Biochemist: The target is a YlxR family protein from Propionibacteriaceae, possibly just one domain of it: MPTRTCVGCRVAAEQDELTRIVVSDGVFIVDAARRLPGRGAYVHPGCVAQAIRSRGVQRTLKVAAVPSDQLDELLRGLAAGSAV

The starting antibody Fv, numbered sequentially along each chain, is: VH: DVQLQESGPSLVKPSQTLSLTCSVTGDSVTSDYWSWIRKFPGNRLEYMGYVTKSGRPYYNPSLKSRISITRDTSKNQYYLDLNSVTTEDTATYYCANRALEYWGQGTLVTVSA VL: DIVLTQSPATLSVTPGNSVSLSCRASQSIFLNLHWYQQKSHESPRLLIKYASIRESGIPSRFRGRGRGTRFRLSINSVETEDFGMYFCQQDFGQQVTFGGGTKLEIK

Backbone model:
Amino acid sequence: MPTRTCVGCRVAAEQDELTRIVVSDGVFIVDAARRLPGRGAYVHPGCVAQAIRSRGVQRTLKVAAVPSDQLDELLRGLAAGSAV
Amino acid sequence: DVQLQESGPSLVKPSQTLSLTCSVTGDSVTSDYWSWIRKFPGNRLEYMGYVTKSGRPYYNPSLKSRISITRDTSKNQYYLDLNSVTTEDTATYYCANRALEYWGQGTLVTVSA
Amino acid sequence: DIVLTQSPATLSVTPGNSVSLSCRASQSIFLNLHWYQQKSHESPRLLIKYASIRESGIPSRFRGRGRGTRFRLSINSVETEDFGMYFCQQDFGQQVTFGGGTKLEIK
């Protein structure tokens, strides 16, 4: 039973509970169906705002520290969906 | 080679429970997430829900009070139960993995008195 | 729910010509848009995942593009086996939804 640490709250959870985010060819993608290869950042639906503040996705995916508008838009969209 | 096959009745009376089985071969039912989808007359597709690798189900809210998705790991099967059906539940039912890459052939279920 | 609107509803084309099918989302789904083909008496077949990634075994004449709310599927030099229904599908929101489909038929 694979577990992952949520990049927002830093608590371990089963992968089934978490949203997976990957980077593919420089583009960040919500991998809802878990079909893309590579390192993933995992976050509870309710922890996305905390993950934005902590930059947990960028840190986990080992990408440059330079801000990415695409990732920022993605995470804000994901956070808005999780609030409801 | 992953293969999915739906089975179950083709005719169900209103108010009864529609029960379908998906048999999975070429992969373990515990190795992926597994879904049910239906296609109504007129080509409208509806995603009904899925079951996770740990056996946790997730349901379309429009069906939440009527739907159950379960699995049997020893038979390598997963199931759809849809309670209290009406003629509006007449559709072709498909099993598929969550990524919707592998689909069964589909089975038409008609709800008719 | 996120509504996907496909247009046109029907597209008539002579084999050898190229076409473009549209899918519009009611809110941004970023890249979480996938394209399926369904021929008569067959199950849906995944063509394009994540807006532009061709599934293994799909001919290069199928090409997807778009992000946000506007997506297109292009089919260069349509072949006779390409006729059928085409659906877009999103999985960015909590609820998976499909478009209403575009029927590609011989002119």

Structural biologist: All the structures and binding outcomes here come from computation, not measurement.

Biochemist: What does heavy-chain R56W/R98L do?

Structural biologist: Predicted binding is reduced. In CDR-H2, Arg56 forms a salt bridge with target Glu17, which tryptophan cannot replace. In CDR-H3, Arg98 rests against target Ala33, while leucine only grazes Ala32 and Ala33. Either loss could matter, and the starting design remains the reference.

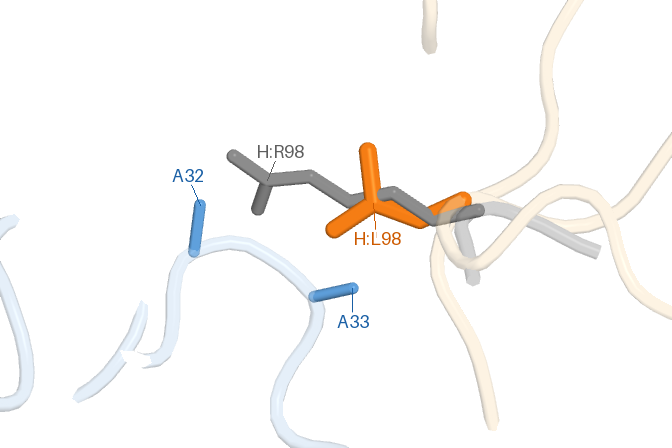
Heavy-chain R98L is shown by target Ala32 and Ala33, with the old side chain gray, the new one orange and target residues blue. Here and below, any dashes link polar atoms that lie close in one sampled model; a bond that most other predictions lack is treated as absent in the text.

Biochemist: And heavy-chain T52F, in CDR-H2?

Structural biologist: It scores about level with the reference and is not kept. Phenylalanine still touches target Asp16 but lacks threonine's hydrogen bond to it, and heavy-chain Ser54 loses one too. A new contact between light-chain Tyr50 and target Asp31 may compensate.

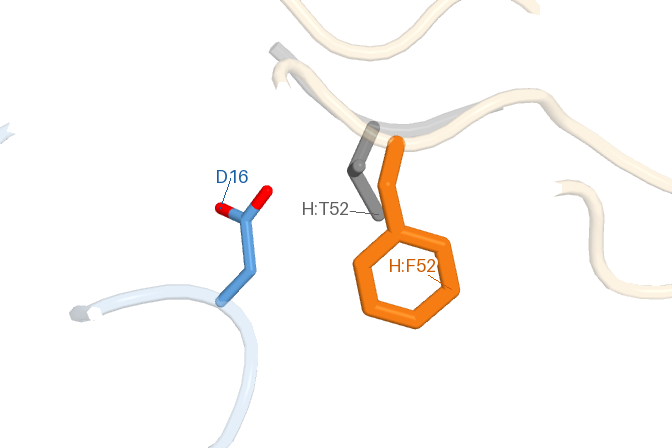
Heavy-chain T52F is shown with target Asp16.

Biochemist: What about heavy-chain Y58W/light-chain N32Y?

Structural biologist: It scores far below the reference, with no reliable binding arrangement. Heavy-chain Tyr58 only brushes target Asp16, whereas Asn32 in CDR-L1 hydrogen-bonds to the backbone of target Val30. A bulky ring may disrupt that close approach, though the edits cannot be separated.

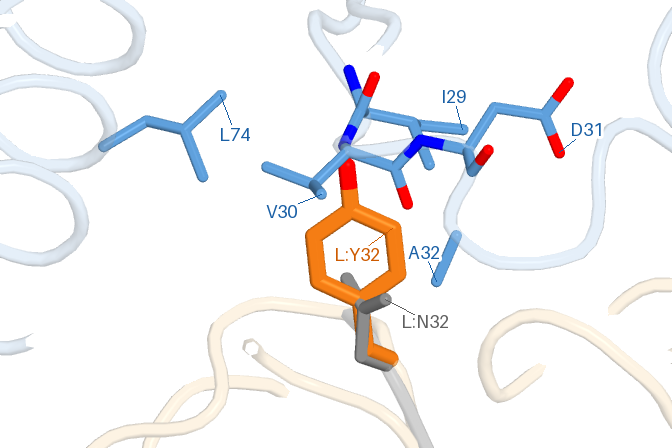
Light-chain N32Y is overlaid on the reference pose near target Ile29, Val30 and Ala32.

Biochemist: How does light-chain D91S fare?

Structural biologist: The predicted loss is large, and the complex becomes uncertain. Asp91, in CDR-L3, lies against target Ala32. That modest contact hardly explains the result; the aspartate may also help shape the binder's loops.

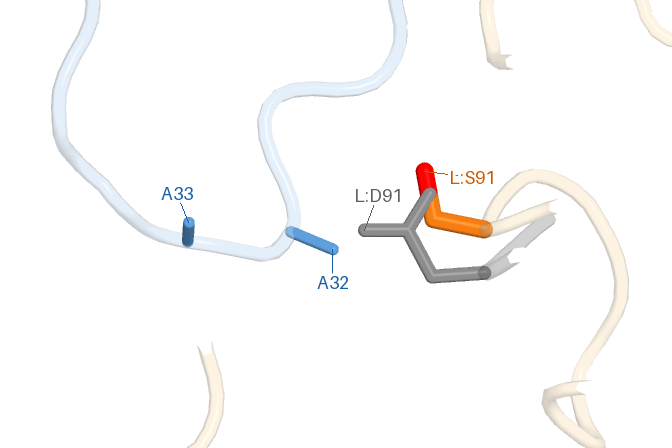
Light-chain D91S is shown with target Ala32 and Ala33.

Biochemist: What happens with light-chain Y50D?

Structural biologist: Predicted affinity is much lower, without a dependable pose. Tyr50, in CDR-L2, covers target Ile29 and Leu36 and hydrogen-bonds to Asp31. Aspartate would put a negative charge beside two hydrophobic side chains and another acid, probably a poor match.

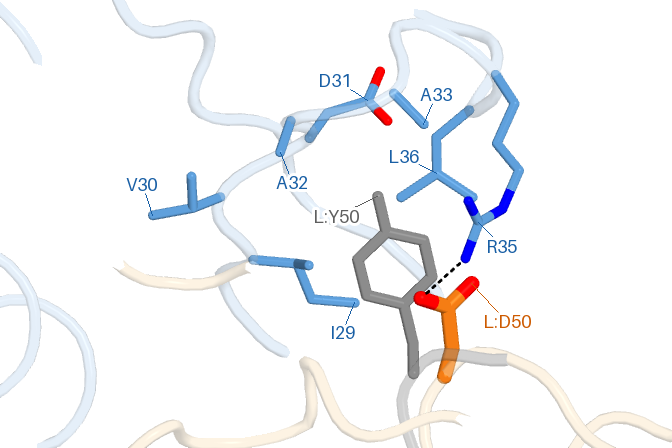
Light-chain Y50D is shown with target Ile29, Asp31 and Leu36.

Biochemist: And heavy-chain K53R/light-chain I53R?

Structural biologist: Predicted binding is improved, and this becomes the reference. Heavy-chain Lys53 only skims target Asp16, while arginine reaches Met1. Light-chain Ile53 scarcely meets target Leu36, while arginine hydrogen-bonds to the side chain and backbone of Ser24 and forms a salt bridge with Asp25. Its length and charge seem to suit that polar patch, although neither edit is tested alone.

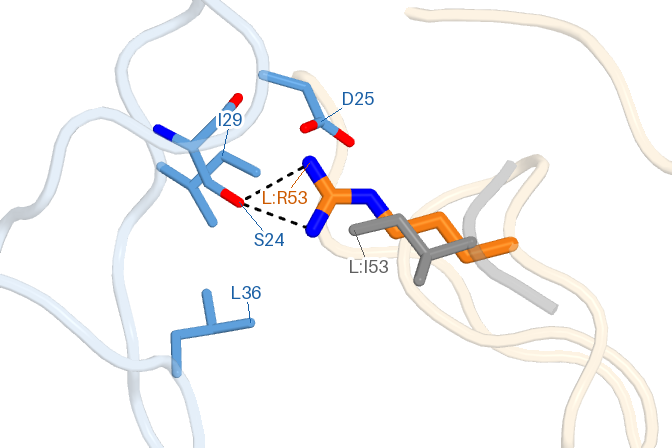
Light-chain I53R is shown with target Ser24, Asp25 and Leu36.

Biochemist: What comes of heavy-chain R56L/A99K?

Structural biologist: It is predicted to bind worse than the new reference. Leucine gives up Arg56's salt bridge to target Glu17. In CDR-H3, lysine contacts target Ala33 and Arg35 more fully than Ala99 does, but brings positive charge toward an arginine. Both changes could be unfavorable.

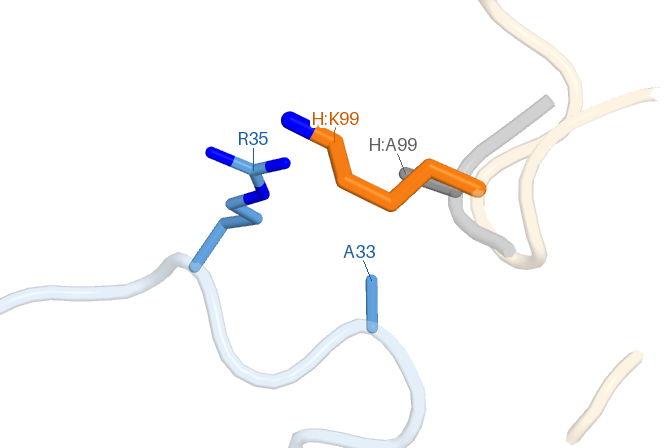
Heavy-chain A99K is shown with target Ala33 and Arg35.

Biochemist: How about heavy-chain S54T/Y102E?

Structural biologist: Predicted binding is essentially unchanged, so the reference stays. Threonine keeps serine's contact with target Met1. Tyr102, in CDR-H3, only grazes target Arg35, and glutamate finds no lasting partner despite its complementary charge.

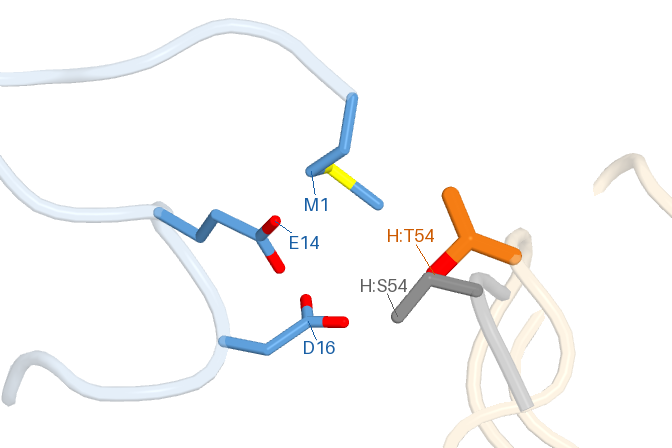
Heavy-chain S54T is shown with target Met1, Glu14 and Asp16.

Biochemist: What does heavy-chain A99F do alone?

Structural biologist: It scores below the reference. The ring rests on target Ala33, which alanine only brushes. Heavy-chain Arg53 gains a salt bridge to target Asp16 and light-chain Gln94 reaches Pro45, but light-chain Phe92 leaves target Leu74. That hydrophobic loss may outweigh the gains here.

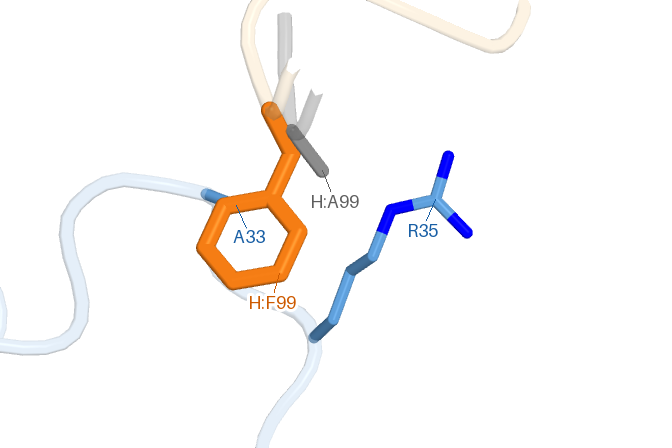
Heavy-chain A99F is shown with target Ala33 and Arg35.

Biochemist: And light-chain N32M/Y50W?

Structural biologist: Predicted binding is greatly reduced, and no trustworthy pose emerges. Methionine's side chain cannot supply Asn32's hydrogen bond to the target Val30 backbone, and tryptophan may be too large for Tyr50's place over target Ile29 and Leu36. Either could be responsible.

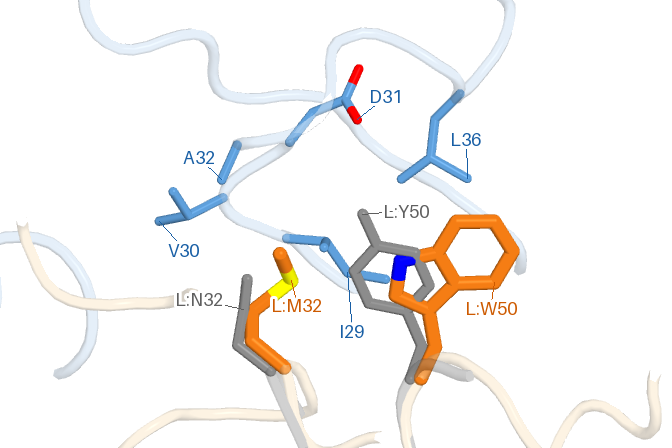
Light-chain N32M/Y50W is overlaid on the reference pose near target Ile29, Val30 and Leu36.

Biochemist: What about heavy-chain R53Y/light-chain D91W?

Structural biologist: It is predicted to bind far worse. Tyrosine keeps the contact with target Met1, and tryptophan extends from target Ala32 onto Ala33. However, light-chain Leu31 leaves target Val27, and light-chain Arg53 loses its salt bridge to Asp25. Heavy-chain Arg98 gains a hydrogen bond to the target Ala32 backbone but nears the like-charged Arg34. The added bulk may unsettle the wider interface.

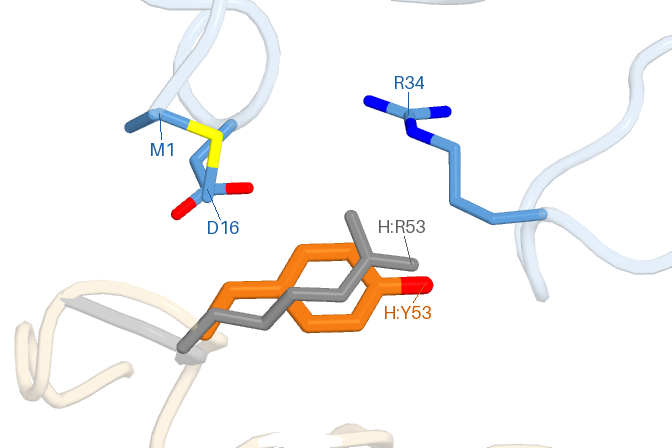
Heavy-chain R53Y is shown with target Met1, Asp16 and Arg34.

Biochemist: How does heavy-chain R98A/light-chain R53S compare?

Structural biologist: Predicted affinity is far lower. Alanine no longer reaches target Ala33, and serine loses the bonds to target Ser24 and Asp25. Heavy-chain Glu101 now meets target Arg35, apparently too little to offset shortening both arginines.

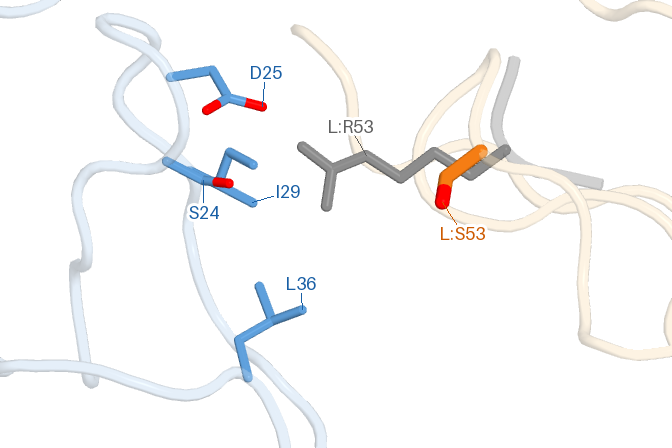
Light-chain R53S is shown with target Ser24, Asp25 and Leu36.

Biochemist: And light-chain Y50S?

Structural biologist: That brings a large predicted loss. Serine keeps none of tyrosine's contacts with target Ile29, Asp31 and Leu36. Light-chain Arg53 also loses its bond to the target Ser24 backbone, and light-chain Phe92 leaves Leu74, though heavy-chain Arg53 pairs with Asp16. Serine is probably too small and polar for this patch.

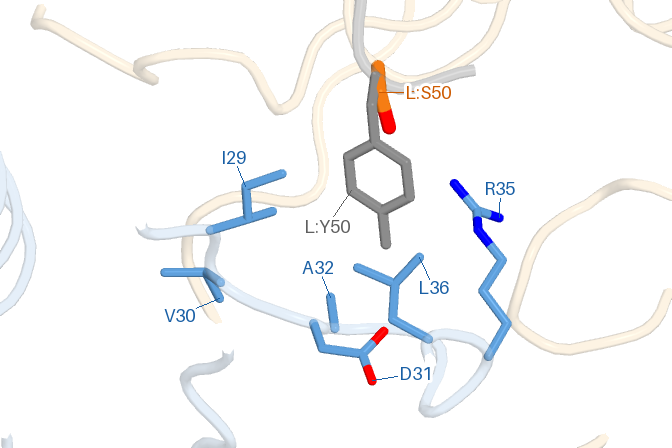
Light-chain Y50S is shown with target Ile29, Asp31 and Leu36.

Biochemist: What happens with light-chain F30K/L31I?

Structural biologist: It scores well below the reference, by a large margin, and its placement is uncertain. In CDR-L1, Phe30 lies against Glu73 and Leu74 on a target helix, and Leu31 against the strand residues Val27 and Ile29. Lysine removes an aromatic surface and isoleucine branches closer to the backbone, so either could spoil the fit.

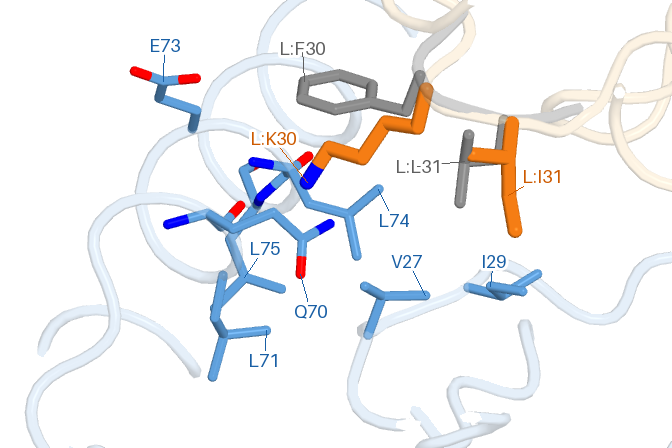
Light-chain F30K/L31I is overlaid on the reference pose near target Val27, Ile29, Glu73 and Leu74.

Biochemist: What about light-chain Y50L?

Structural biologist: Predicted affinity is higher, making this the reference. Leucine retains target Leu36 while giving up Ile29 and the Asp31 hydrogen bond. Given the aspartate and serine results, hydrophobic bulk seems to matter more than that bond. Elsewhere, heavy-chain Arg53 pairs with target Asp16, heavy-chain Ser54 bonds to Glu14, and light-chain Gln94 meets Pro45. Some contacts with target Asp16, Val27 and Ser24 disappear, so the gain may reflect an overall resettling.

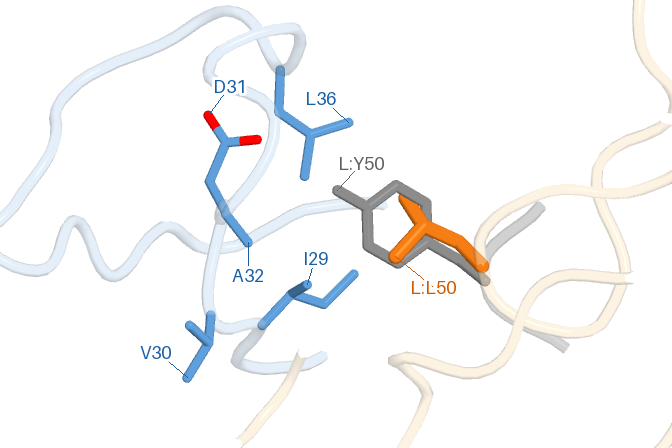
Light-chain Y50L is shown with target Ile29, Asp31 and Leu36.

Biochemist: And heavy-chain Y33Q/A99F?

Structural biologist: It gives a predicted gain and is kept. In CDR-H1, glutamine preserves tyrosine's hydrogen bond to target Asp16, while Phe99 covers target Ala32 as well as Ala33. Heavy-chain Tyr58 now bonds to target Glu17 and heavy-chain Arg98 to the Asp16 backbone. Heavy-chain Asp32 loses a salt bridge to target Arg35, and heavy-chain Arg56 stops leaning on Glu17. Since A99F alone scores below an earlier reference, the ring may need Gln33, light-chain Leu50 or both.

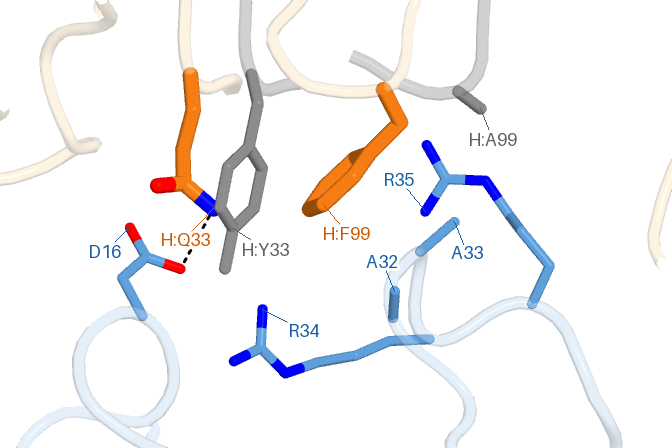
Heavy-chain Y33Q/A99F is shown with target Asp16, Ala32 and Ala33.

Biochemist: Which design is best overall?

Structural biologist: That one, carrying heavy-chain Y33Q/K53R/A99F and light-chain Y50L/I53R. It is predicted to bind far better than the start, with a confidently modelled interface. Its sequence is: VH: DVQLQESGPSLVKPSQTLSLTCSVTGDSVTSDQWSWIRKFPGNRLEYMGYVTRSGRPYYNPSLKSRISITRDTSKNQYYLDLNSVTTEDTATYYCANRFLEYWGQGTLVTVSA VL: DIVLTQSPATLSVTPGNSVSLSCRASQSIFLNLHWYQQKSHESPRLLIKLASRRESGIPSRFRGRGRGTRFRLSINSVETEDFGMYFCQQDFGQQVTFGGGTKLEIK

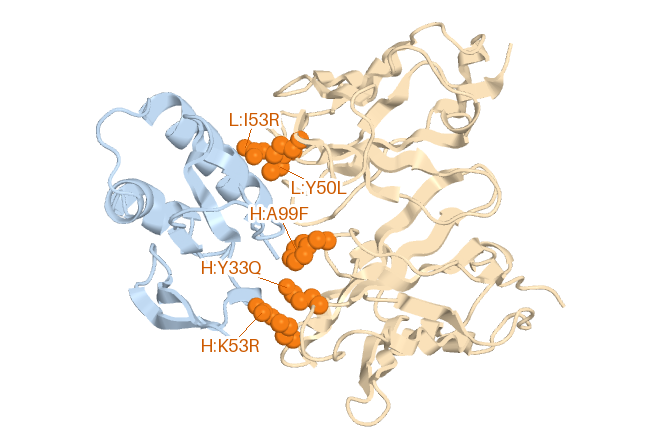
The final complex is shown with the target pale blue, the binder pale orange and side chains that differ from the start as orange spheres.

Biochemist: So what does this target want from a binder?

Structural biologist: The predictions favor hydrophobic contact flanked by polar partners. Light-chain Phe30 and Phe92 cover the target helix around Leu74, while light-chain Leu31 and Leu50 meet target Ile29, with Leu50 also on Leu36. Light-chain Asn32 bonds to the target Val30 backbone, Asp91 sits against target Ala32, and the long Arg53 reaches target Ser24.

The target's acidic Glu14, Asp16 and Glu17 suit hydrogen-bond donors and positive charge, supplied by heavy-chain Gln33, Arg53, Ser54 and Tyr58. Heavy-chain Arg98 bonds to the Asp16 backbone, and Glu101 pairs with target Arg35. Heavy-chain Phe99 covers target Ala32 and Ala33, but is favored only alongside the other edits.

The predictions argue against small polar or acidic residues at light-chain position 50, and against replacing light-chain Asp91. Less certainly, because the edits come in pairs, they discourage changing light-chain positions 30 to 32 or removing light-chain Arg53 or heavy-chain Arg56 or Arg98.